The site on the bacterial antirestriction protein ArdR posed a problem of mixed chemistry. Its helical, strand and loop segments set lysines, an arginine and glutamates beside aliphatic and aromatic side chains, so a binder had to cover nonpolar surface without leaving buried charges unpaired. The structures described here were computed, and every verdict on binding was a prediction from a modeled interface, not a measurement.

Target sequence: MDKIIKLNKLIKIAERWRKVNKEYEAGVVLIWGSKAYGWKDQLRDPHQERPGAIAVDAAGQVFEAQGGDDYNGAKCWIRMKDSGVVN

Starting antibody Fv: VH: QVQLVQSGAEVKKPGASVKVSCKASGYTFTKYDMHWVRQAPGQRLEWMGDINPKKGYTGYNQKFKGRVTITRDTSASTAYMELSSLRSEDTAVYYCARDFYGVGGSWGQGTLVTVSS VL: DIVMTQSPLSLPVTPGEPASISCRSRQSLVLFGGVNYLAWYLQKPGQSPQLLIYKGTERFSGVPDRFSGSGSGTDFTLKISRVEAEDVGVYYCFQLAEEPDTFGGGTKLEIK

Structure prediction before any mutation:
Amino acid sequence: MDKIIKLNKLIKIAERWRKVNKEYEAGVVLIWGSKAYGWKDQLRDPHQERPGAIAVDAAGQVFEAQGGDDYNGAKCWIRMKDSGVVN
Amino acid sequence: QVQLVQSGAEVKKPGASVKVSCKASGYTFTKYDMHWVRQAPGQRLEWMGDINPKKGYTGYNQKFKGRVTITRDTSASTAYMELSSLRSEDTAVYYCARDFYGVGGSWGQGTLVTVSS
Amino acid sequence: DIVMTQSPLSLPVTPGEPASISCRSRQSLVLFGGVNYLAWYLQKPGQSPQLLIYKGTERFSGVPDRFSGSGSGTDFTLKISRVEAEDVGVYYCFQLAEEPDTFGGGTKLEIK
Repeated sequence: MDKIIKLNKLIKIAERWRKVNKEYEAGVVLIWGSKAYGWKDQLRDPHQERPGAIAVDAAGQVFEAQGGDDYNGAKCWIRMKDSGVVN
Repeated sequence: QVQLVQSGAEVKKPGASVKVSCKASGYTFTKYDMHWVRQAPGQRLEWMGDINPKKGYTGYNQKFKGRVTITRDTSASTAYMELSSLRSEDTAVYYCARDFYGVGGSWGQGTLVTVSS
Repeated sequence: DIVMTQSPLSLPVTPGEPASISCRSRQSLVLFGGVNYLAWYLQKPGQSPQLLIYKGTERFSGVPDRFSGSGSGTDFTLKISRVEAEDVGVYYCFQLAEEPDTFGGGTKLEIK
């Protein structure tokens, strides 16, 4: 499925960043346009990110910033499931 | 200490498949990604893909267009690379390499795969 | 794919003299965190590749300090301050900034 393939790619982008930057053991890697652009110590403050931004935690859980707009930032973080079909 | 021991050389005909094994020892197998790299005679090294052995996530060089499948058996501390629909240009030495900061740090001895009619 | 270009292709060196190998990428190899996603390998005749430098400048464990990496972004250099006979082989640069990972074409170092 396209969503499952997308999730695996996002997890891999974050894992590749973490493999190079091992001092960042926790928190979330922030991804936009298939590139890691930031890191936060925990999943928080969706309004600081654009709607559509991705966060990947150390356990490989993937979240998407949703709601809001580019000017005001996103409203929330929504967890993306391994099986995108079920959601 | 870290050892990667690969399966022996193989001779295959065009159209066949080959599966190369890489048995790891001296470290916790599931803690480090495994890379697969090949080298045709007189050519540069070529990255084929990798696997996260704990979760099974893989990445592939799209040059191979689904002909390569990377797997592992965590109970045997062994990674596998299978290349299907073999062509003469797939004649190469195939290496496994354990990840170190995103690159191959410790390498297997190599497995020569010869594809000839 | 990110194309990696090495120069020179062949590098004959007198023992004890320095050597310098260039690697250029078509795209920047710096990602978030300021780290260069570039490594250098040596493949001695008949052997598996061995890691020399990672993150552009960091020596791998057991690599002599006569090897050094420098550069950033798109231009990288591997230097050997005093070439020894055991340094003979083919040197490859390698990028992991963008999948698929890619190697340079190689530089063959020879003793003359």

Numbering is sequential along each chain. H: and L: mark the binder's heavy and light chains, and unprefixed residues belong to the target.

At the start, H:Asp33 and H:Asp99 formed salt bridges with Lys19, H:Asp50 with Lys12, and L:Asp101 with Arg16. L:Phe32 lay against Trp17, Tyr37, Gly38 and Trp39, while L:Tyr37, L:Lys55 and H:Tyr101 gathered around Val20. This design was the current lead going into the first step.

Given H:Y57H/L:F32V/L:E98K, the variant was expected to bind less well than the current lead. H:Tyr57 had rested against Asn8 and Ile11 and L:Phe32 against the aromatic patch around Trp17, while L:Glu98 had no stable partner. The variant could not be placed reliably on the target, so no single substitution could be blamed, and all were dropped.

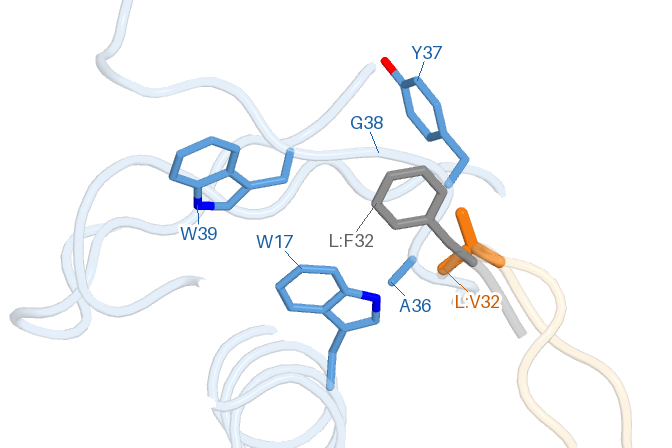
L:F32V beside Trp17, Tyr37 and Trp39, with the old side chain in gray, the new one in orange and target residues in blue. Here and below, any dashes link polar atoms that lie close in one sampled model; only those that persist from model to model count as bonds in the text.

The binder with L:G33P was a far stronger predicted hit than the current lead. In CDR-L1, glycine had made no lasting contact, whereas proline settled against Tyr24. Proline offers a nonpolar ring and restricts the backbone, and either property may have helped next to L:Phe32. The substitution was carried forward.

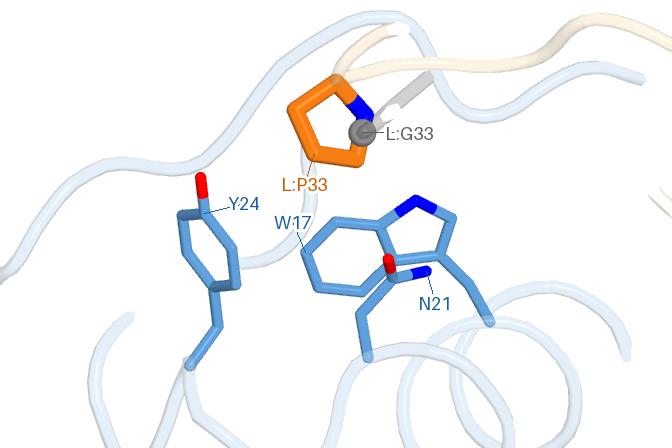
L:G33P with Trp17, Asn21 and Tyr24.

The next step was H:G59W, and predicted binding improved. This CDR-H2 glycine had only grazed Lys12. Tryptophan lay against Lys12 and Glu15, and L:Glu99 gained contact with Arg16. Charged side chains have hydrocarbon stems, which the broad indole ring probably covered. The variant became the current lead.

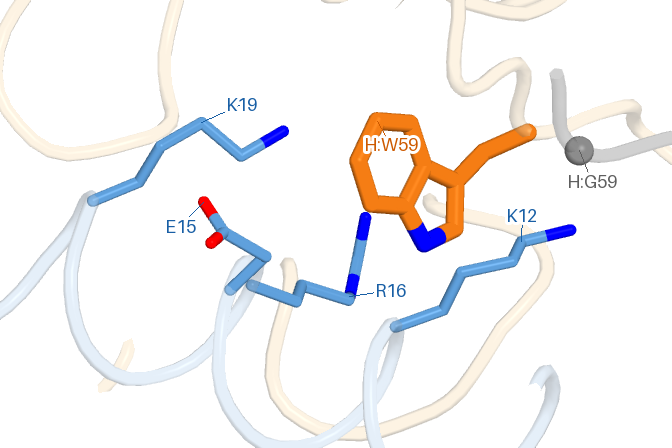
H:G59W with Lys12, Glu15, Arg16 and Lys19.

Given H:D50Y, the variant was expected to fall far short of the current lead. H:Asp50 was by then paired with Lys19, whereas tyrosine only brushed Arg16 and Lys19. H:Asp99 picked up a salt bridge to Lys19, but H:Trp59 lost contact with Glu15. A bulky neutral ring seemed a poor replacement for a compact acid facing basic residues, and aspartate stayed.

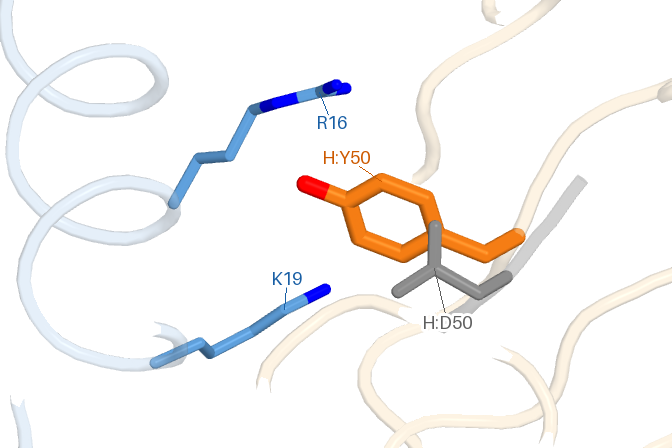
H:D50Y with Arg16 and Lys19.

The binder with H:Y57R was a weaker predicted hit. Tyrosine had covered Ile11, Lys12 and Glu15. Arginine formed a salt bridge with Glu15 but left Ile11, and H:Lys55 lost its own bridge to Glu15. H:Trp59 also lost Glu15 and L:Glu99 lost Arg16, though H:Tyr101 gained Val20. The new ion pair apparently just displaced an existing one at a cost in packing, and it was not kept.

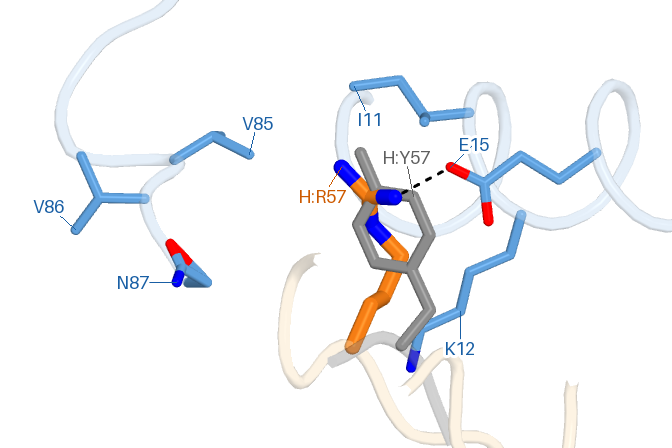
H:Y57R with Ile11, Lys12 and Glu15.

For L:L31I/L:A97Y/L:E98D, the computed consequence was better binding. In CDR-L3, neither L:Ala97 nor L:Glu98 had held the target. L:Tyr97 now lay against Lys35 and made a backbone hydrogen bond to it, while L:Asp98 paired with its charge. L:Ile31 lightly touched Trp17, Lys35 and Ala36, where leucine had grazed only Lys35, and L:Leu96 lost a backbone hydrogen bond to Arg16. Engaging Lys35 plausibly explained the gain, although this step could not apportion credit. All three substitutions entered the current lead.

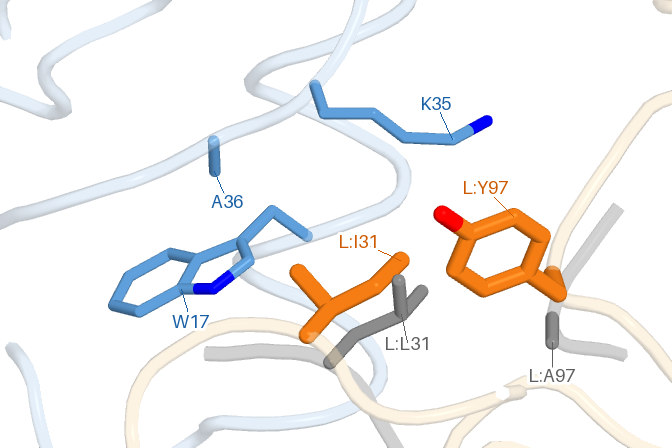
L:L31I and L:A97Y with Trp17, Lys35 and Ala36.

Given L:Y37E, the variant was expected to bind far less well than the current lead. L:Tyr37 had covered Val20 and hydrogen-bonded to Asn21. No dependable binding geometry emerged with glutamate, possibly because a carboxylate could not replace a ring against valine. Tyrosine was retained.

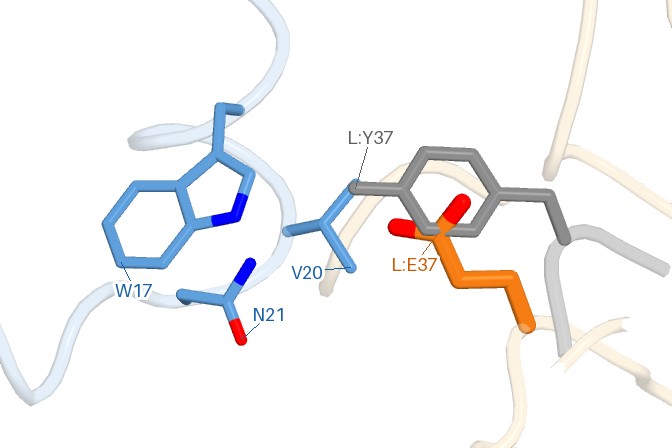
L:Y37E with Trp17, Val20 and Asn21.

The binder with H:Y101L/L:L96S/L:E99D was a far weaker predicted hit. H:Tyr101 had leaned on Lys22, L:Leu96 had skimmed Arg16 and Val20, and L:Glu99 had both packed and paired with Arg16. Each replacement was smaller, but the modeled complex was too uncertain to show which mattered. The set was discarded.

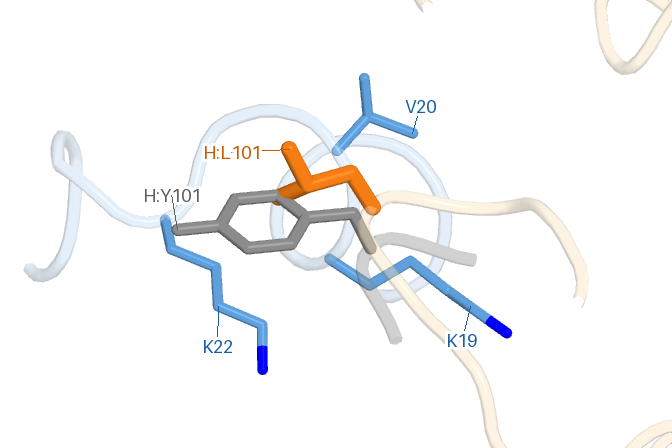
H:Y101L with Lys19, Val20 and Lys22.

The following step was L:Y37A, and predicted binding worsened sharply. Alanine reached neither Val20 nor Asn21. L:Phe32 also lost its backbone hydrogen bond to Trp17 and its contact with the target's Tyr37, and H:Trp59 lost Arg16. New salt bridges from H:Asp99 to Lys22 and L:Lys55 to Glu23 did not compensate, nor did L:Ile31 meeting Val20. Together with the glutamate result, this suggested that L:Tyr37 helped seat the wider interface, and it stayed.

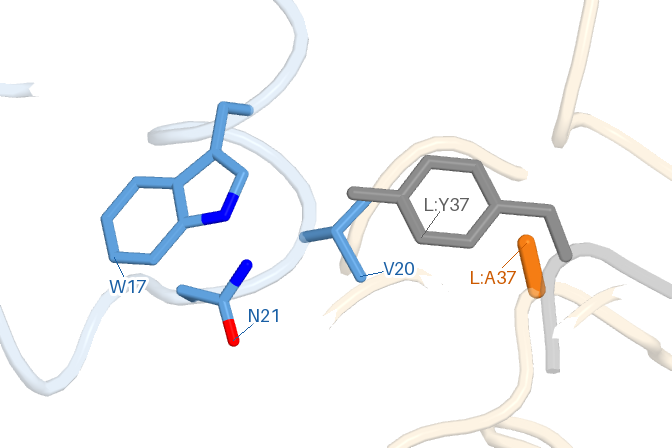
L:Y37A with Trp17, Val20 and Asn21.

Given L:P33G, the variant was expected to fall well below the current lead, by a large margin. Reverting to glycine removed the Tyr24 contact, and L:Phe32 again lost its hydrogen bond to Trp17 and its packing against the target's Tyr37. This supported the idea that proline positioned its neighbor as well as touching the target. Proline remained.

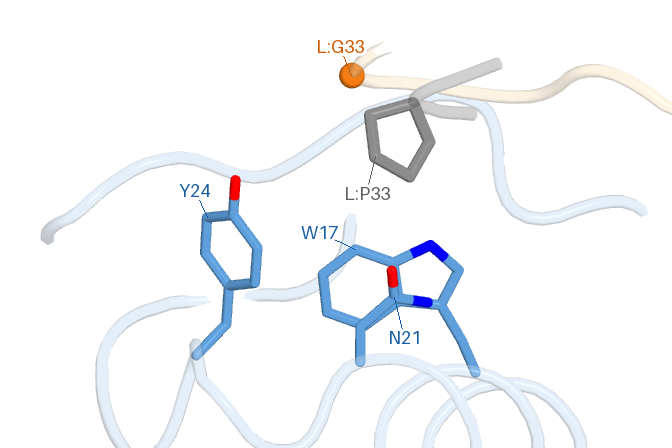
L:P33G with Trp17, Asn21 and Tyr24.

The binder with L:F32Y/L:Y37R/L:E99K was predicted to be a much weaker hit. The original residues had engaged the aromatic patch, Val20 and Asn21, and Arg16, respectively, and the variant found no trustworthy placement. Added positive charge near a basic surface was a plausible liability, but the effects could not be separated. None of these substitutions was kept.

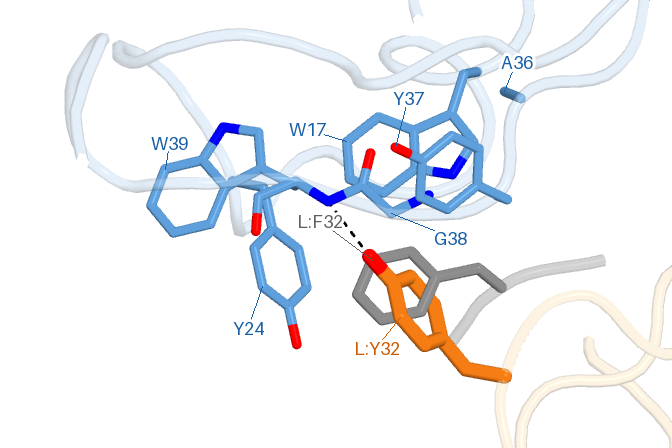
L:F32Y with the target's Trp17, Tyr24, Tyr37 and Trp39.

For H:G102M, the computed consequence was far poorer binding. This CDR-H3 glycine had sat just within reach of Lys19 and Val20, and with methionine the complex could not be modeled with confidence. There may have been no room for a side chain, or the loop may have needed glycine's backbone freedom. Glycine stayed.

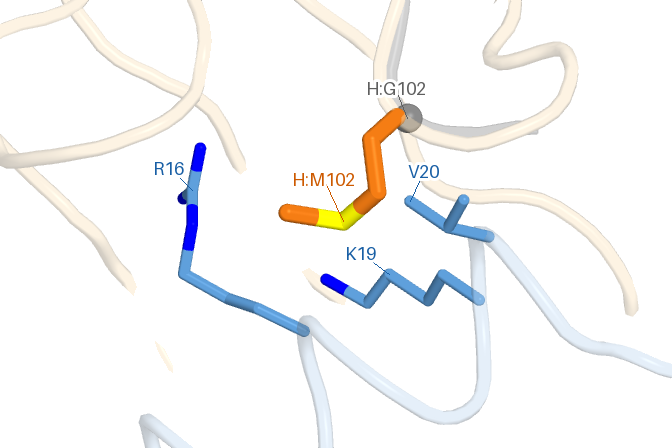
H:G102M with Arg16, Lys19 and Val20.

Given H:Y57S/H:Y101E/L:Y97Q, the variant was expected to fall far short of the current lead. H:Ser57 gave up Ile11 and Glu15, H:Glu101 still lay against Lys22 without forming a salt bridge, and L:Gln97 only grazed Lys35. L:Asp98 lost its bridge to Lys35, and H:Trp59 lost Glu15. The combined loss of aromatic surface probably mattered, and the tyrosines were retained.

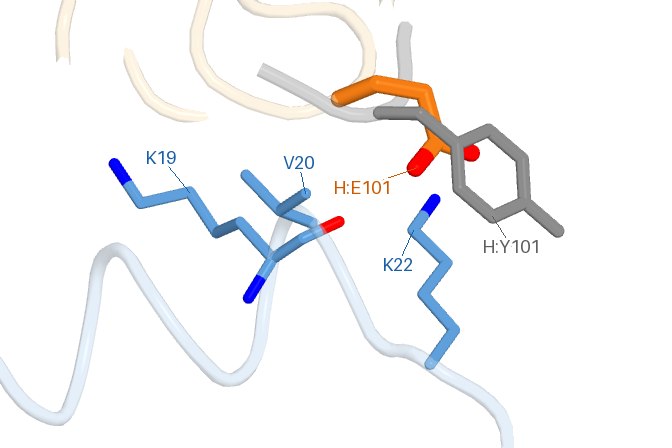
H:Y101E with Lys19, Val20 and Lys22.

The binder with H:G104M was a predicted hit comparable to the current lead. Neither glycine nor methionine made a persistent target contact here, which may explain why this part of CDR-H3 tolerated a change that H:Gly102 had not. The substitution was not adopted.

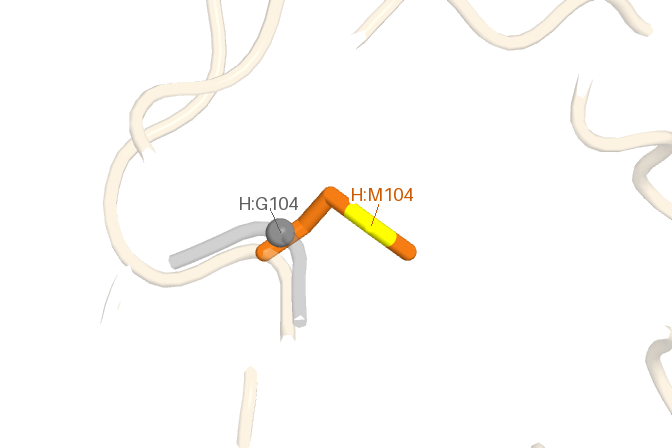
H:G104M, with no target residue near enough to be drawn.

The next step was L:L38F, and predicted binding held about level. Although adjacent to L:Tyr37 in CDR-L1, this position did not engage the target as either leucine or phenylalanine. The current lead was unchanged.

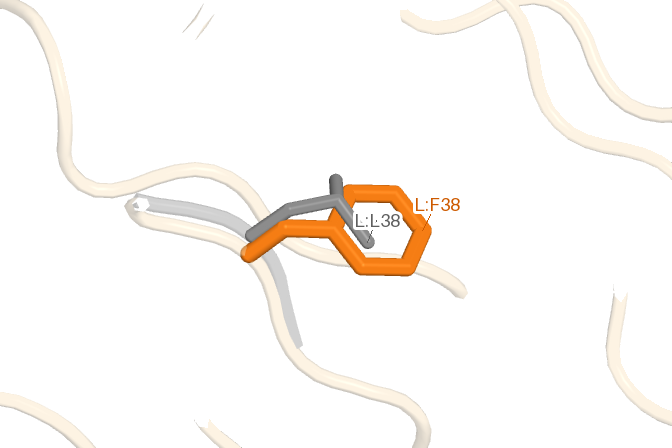
L:L38F, with no target residue within drawing range.

Given L:L96V, the variant was expected to bind far more weakly than the current lead. Leucine had lightly touched Arg16 and Val20, and valine brushed only Arg16. So small a contact change did not explain so large a drop, though a shorter, beta-branched side chain might have altered the shape of CDR-L3. Leucine stayed.

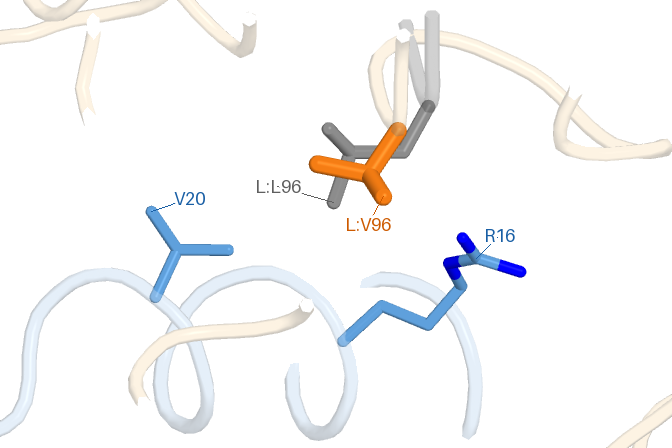
L:L96V with Arg16 and Val20.

The binder with L:Y97V was a weaker predicted hit. Tyrosine's packing and backbone hydrogen bond with Lys35 gave way to a glancing contact, much as with glutamine. Made alone, this substitution indicated that L:Tyr97 contributed in its own right, probably by laying its ring along the lysine. Tyrosine was kept.

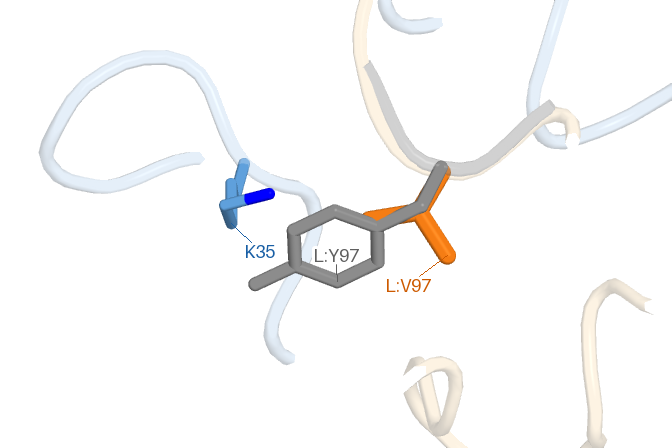
L:Y97V with Lys35.

For L:F32Q, the computed consequence was much worse binding. Glutamine stayed against Trp17 and hydrogen-bonded to it and to Asn21, but left the target's Tyr37, Gly38 and Trp39. L:Pro33 lost Tyr24, while L:Ile31 reached the target's Tyr37 and L:Lys55 paired with Glu23. The polar contacts apparently could not replace a ring spanning the aromatic patch, so phenylalanine remained.

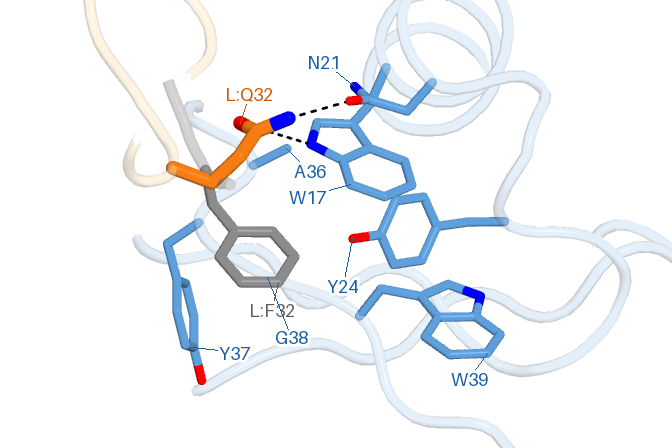
L:F32Q with the target's Trp17, Asn21, Tyr24, Tyr37 and Trp39.

The best design overall carried H:G59W/L:L31I/L:G33P/L:A97Y/L:E98D. It was predicted to bind far better than the starting Fv, through a confidently modeled interface.

Final sequence: VH: QVQLVQSGAEVKKPGASVKVSCKASGYTFTKYDMHWVRQAPGQRLEWMGDINPKKGYTWYNQKFKGRVTITRDTSASTAYMELSSLRSEDTAVYYCARDFYGVGGSWGQGTLVTVSS VL: DIVMTQSPLSLPVTPGEPASISCRSRQSLVIFPGVNYLAWYLQKPGQSPQLLIYKGTERFSGVPDRFSGSGSGTDFTLKISRVEAEDVGVYYCFQLYDEPDTFGGGTKLEIK

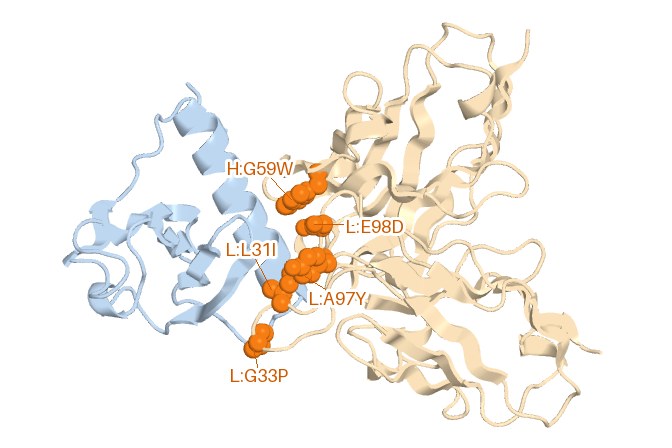
The whole final complex, with the target in pale blue, the binder in pale orange and side chains that differ from the start as orange spheres.

Taken together, the predictions favored a CDR-L1 with phenylalanine at L:32 on the aromatic patch, proline at L:33 against Tyr24, and tyrosine at L:37 over Val20 and Asn21. Around it, they favored rings against the target's long charged side chains: H:Tyr57 and H:Trp59 along the helix from Ile11 to Arg16, and L:Tyr97 on Lys35. H:Tyr101 lay similarly on Lys22 but was never varied alone. Acids met the basic groups, with H:Asp33 and H:Asp50 at Lys19, L:Asp98 at Lys35, and L:Glu99 and L:Asp101 at Arg16. The predictions also favored keeping H:Gly102 and L:Leu96 despite their faint contacts, and showed no benefit from bulk at H:104 or L:38. They argued against a large neutral residue at H:50, and against trading the interface rings for small, polar or charged side chains, even when the trade created a new hydrogen bond or salt bridge.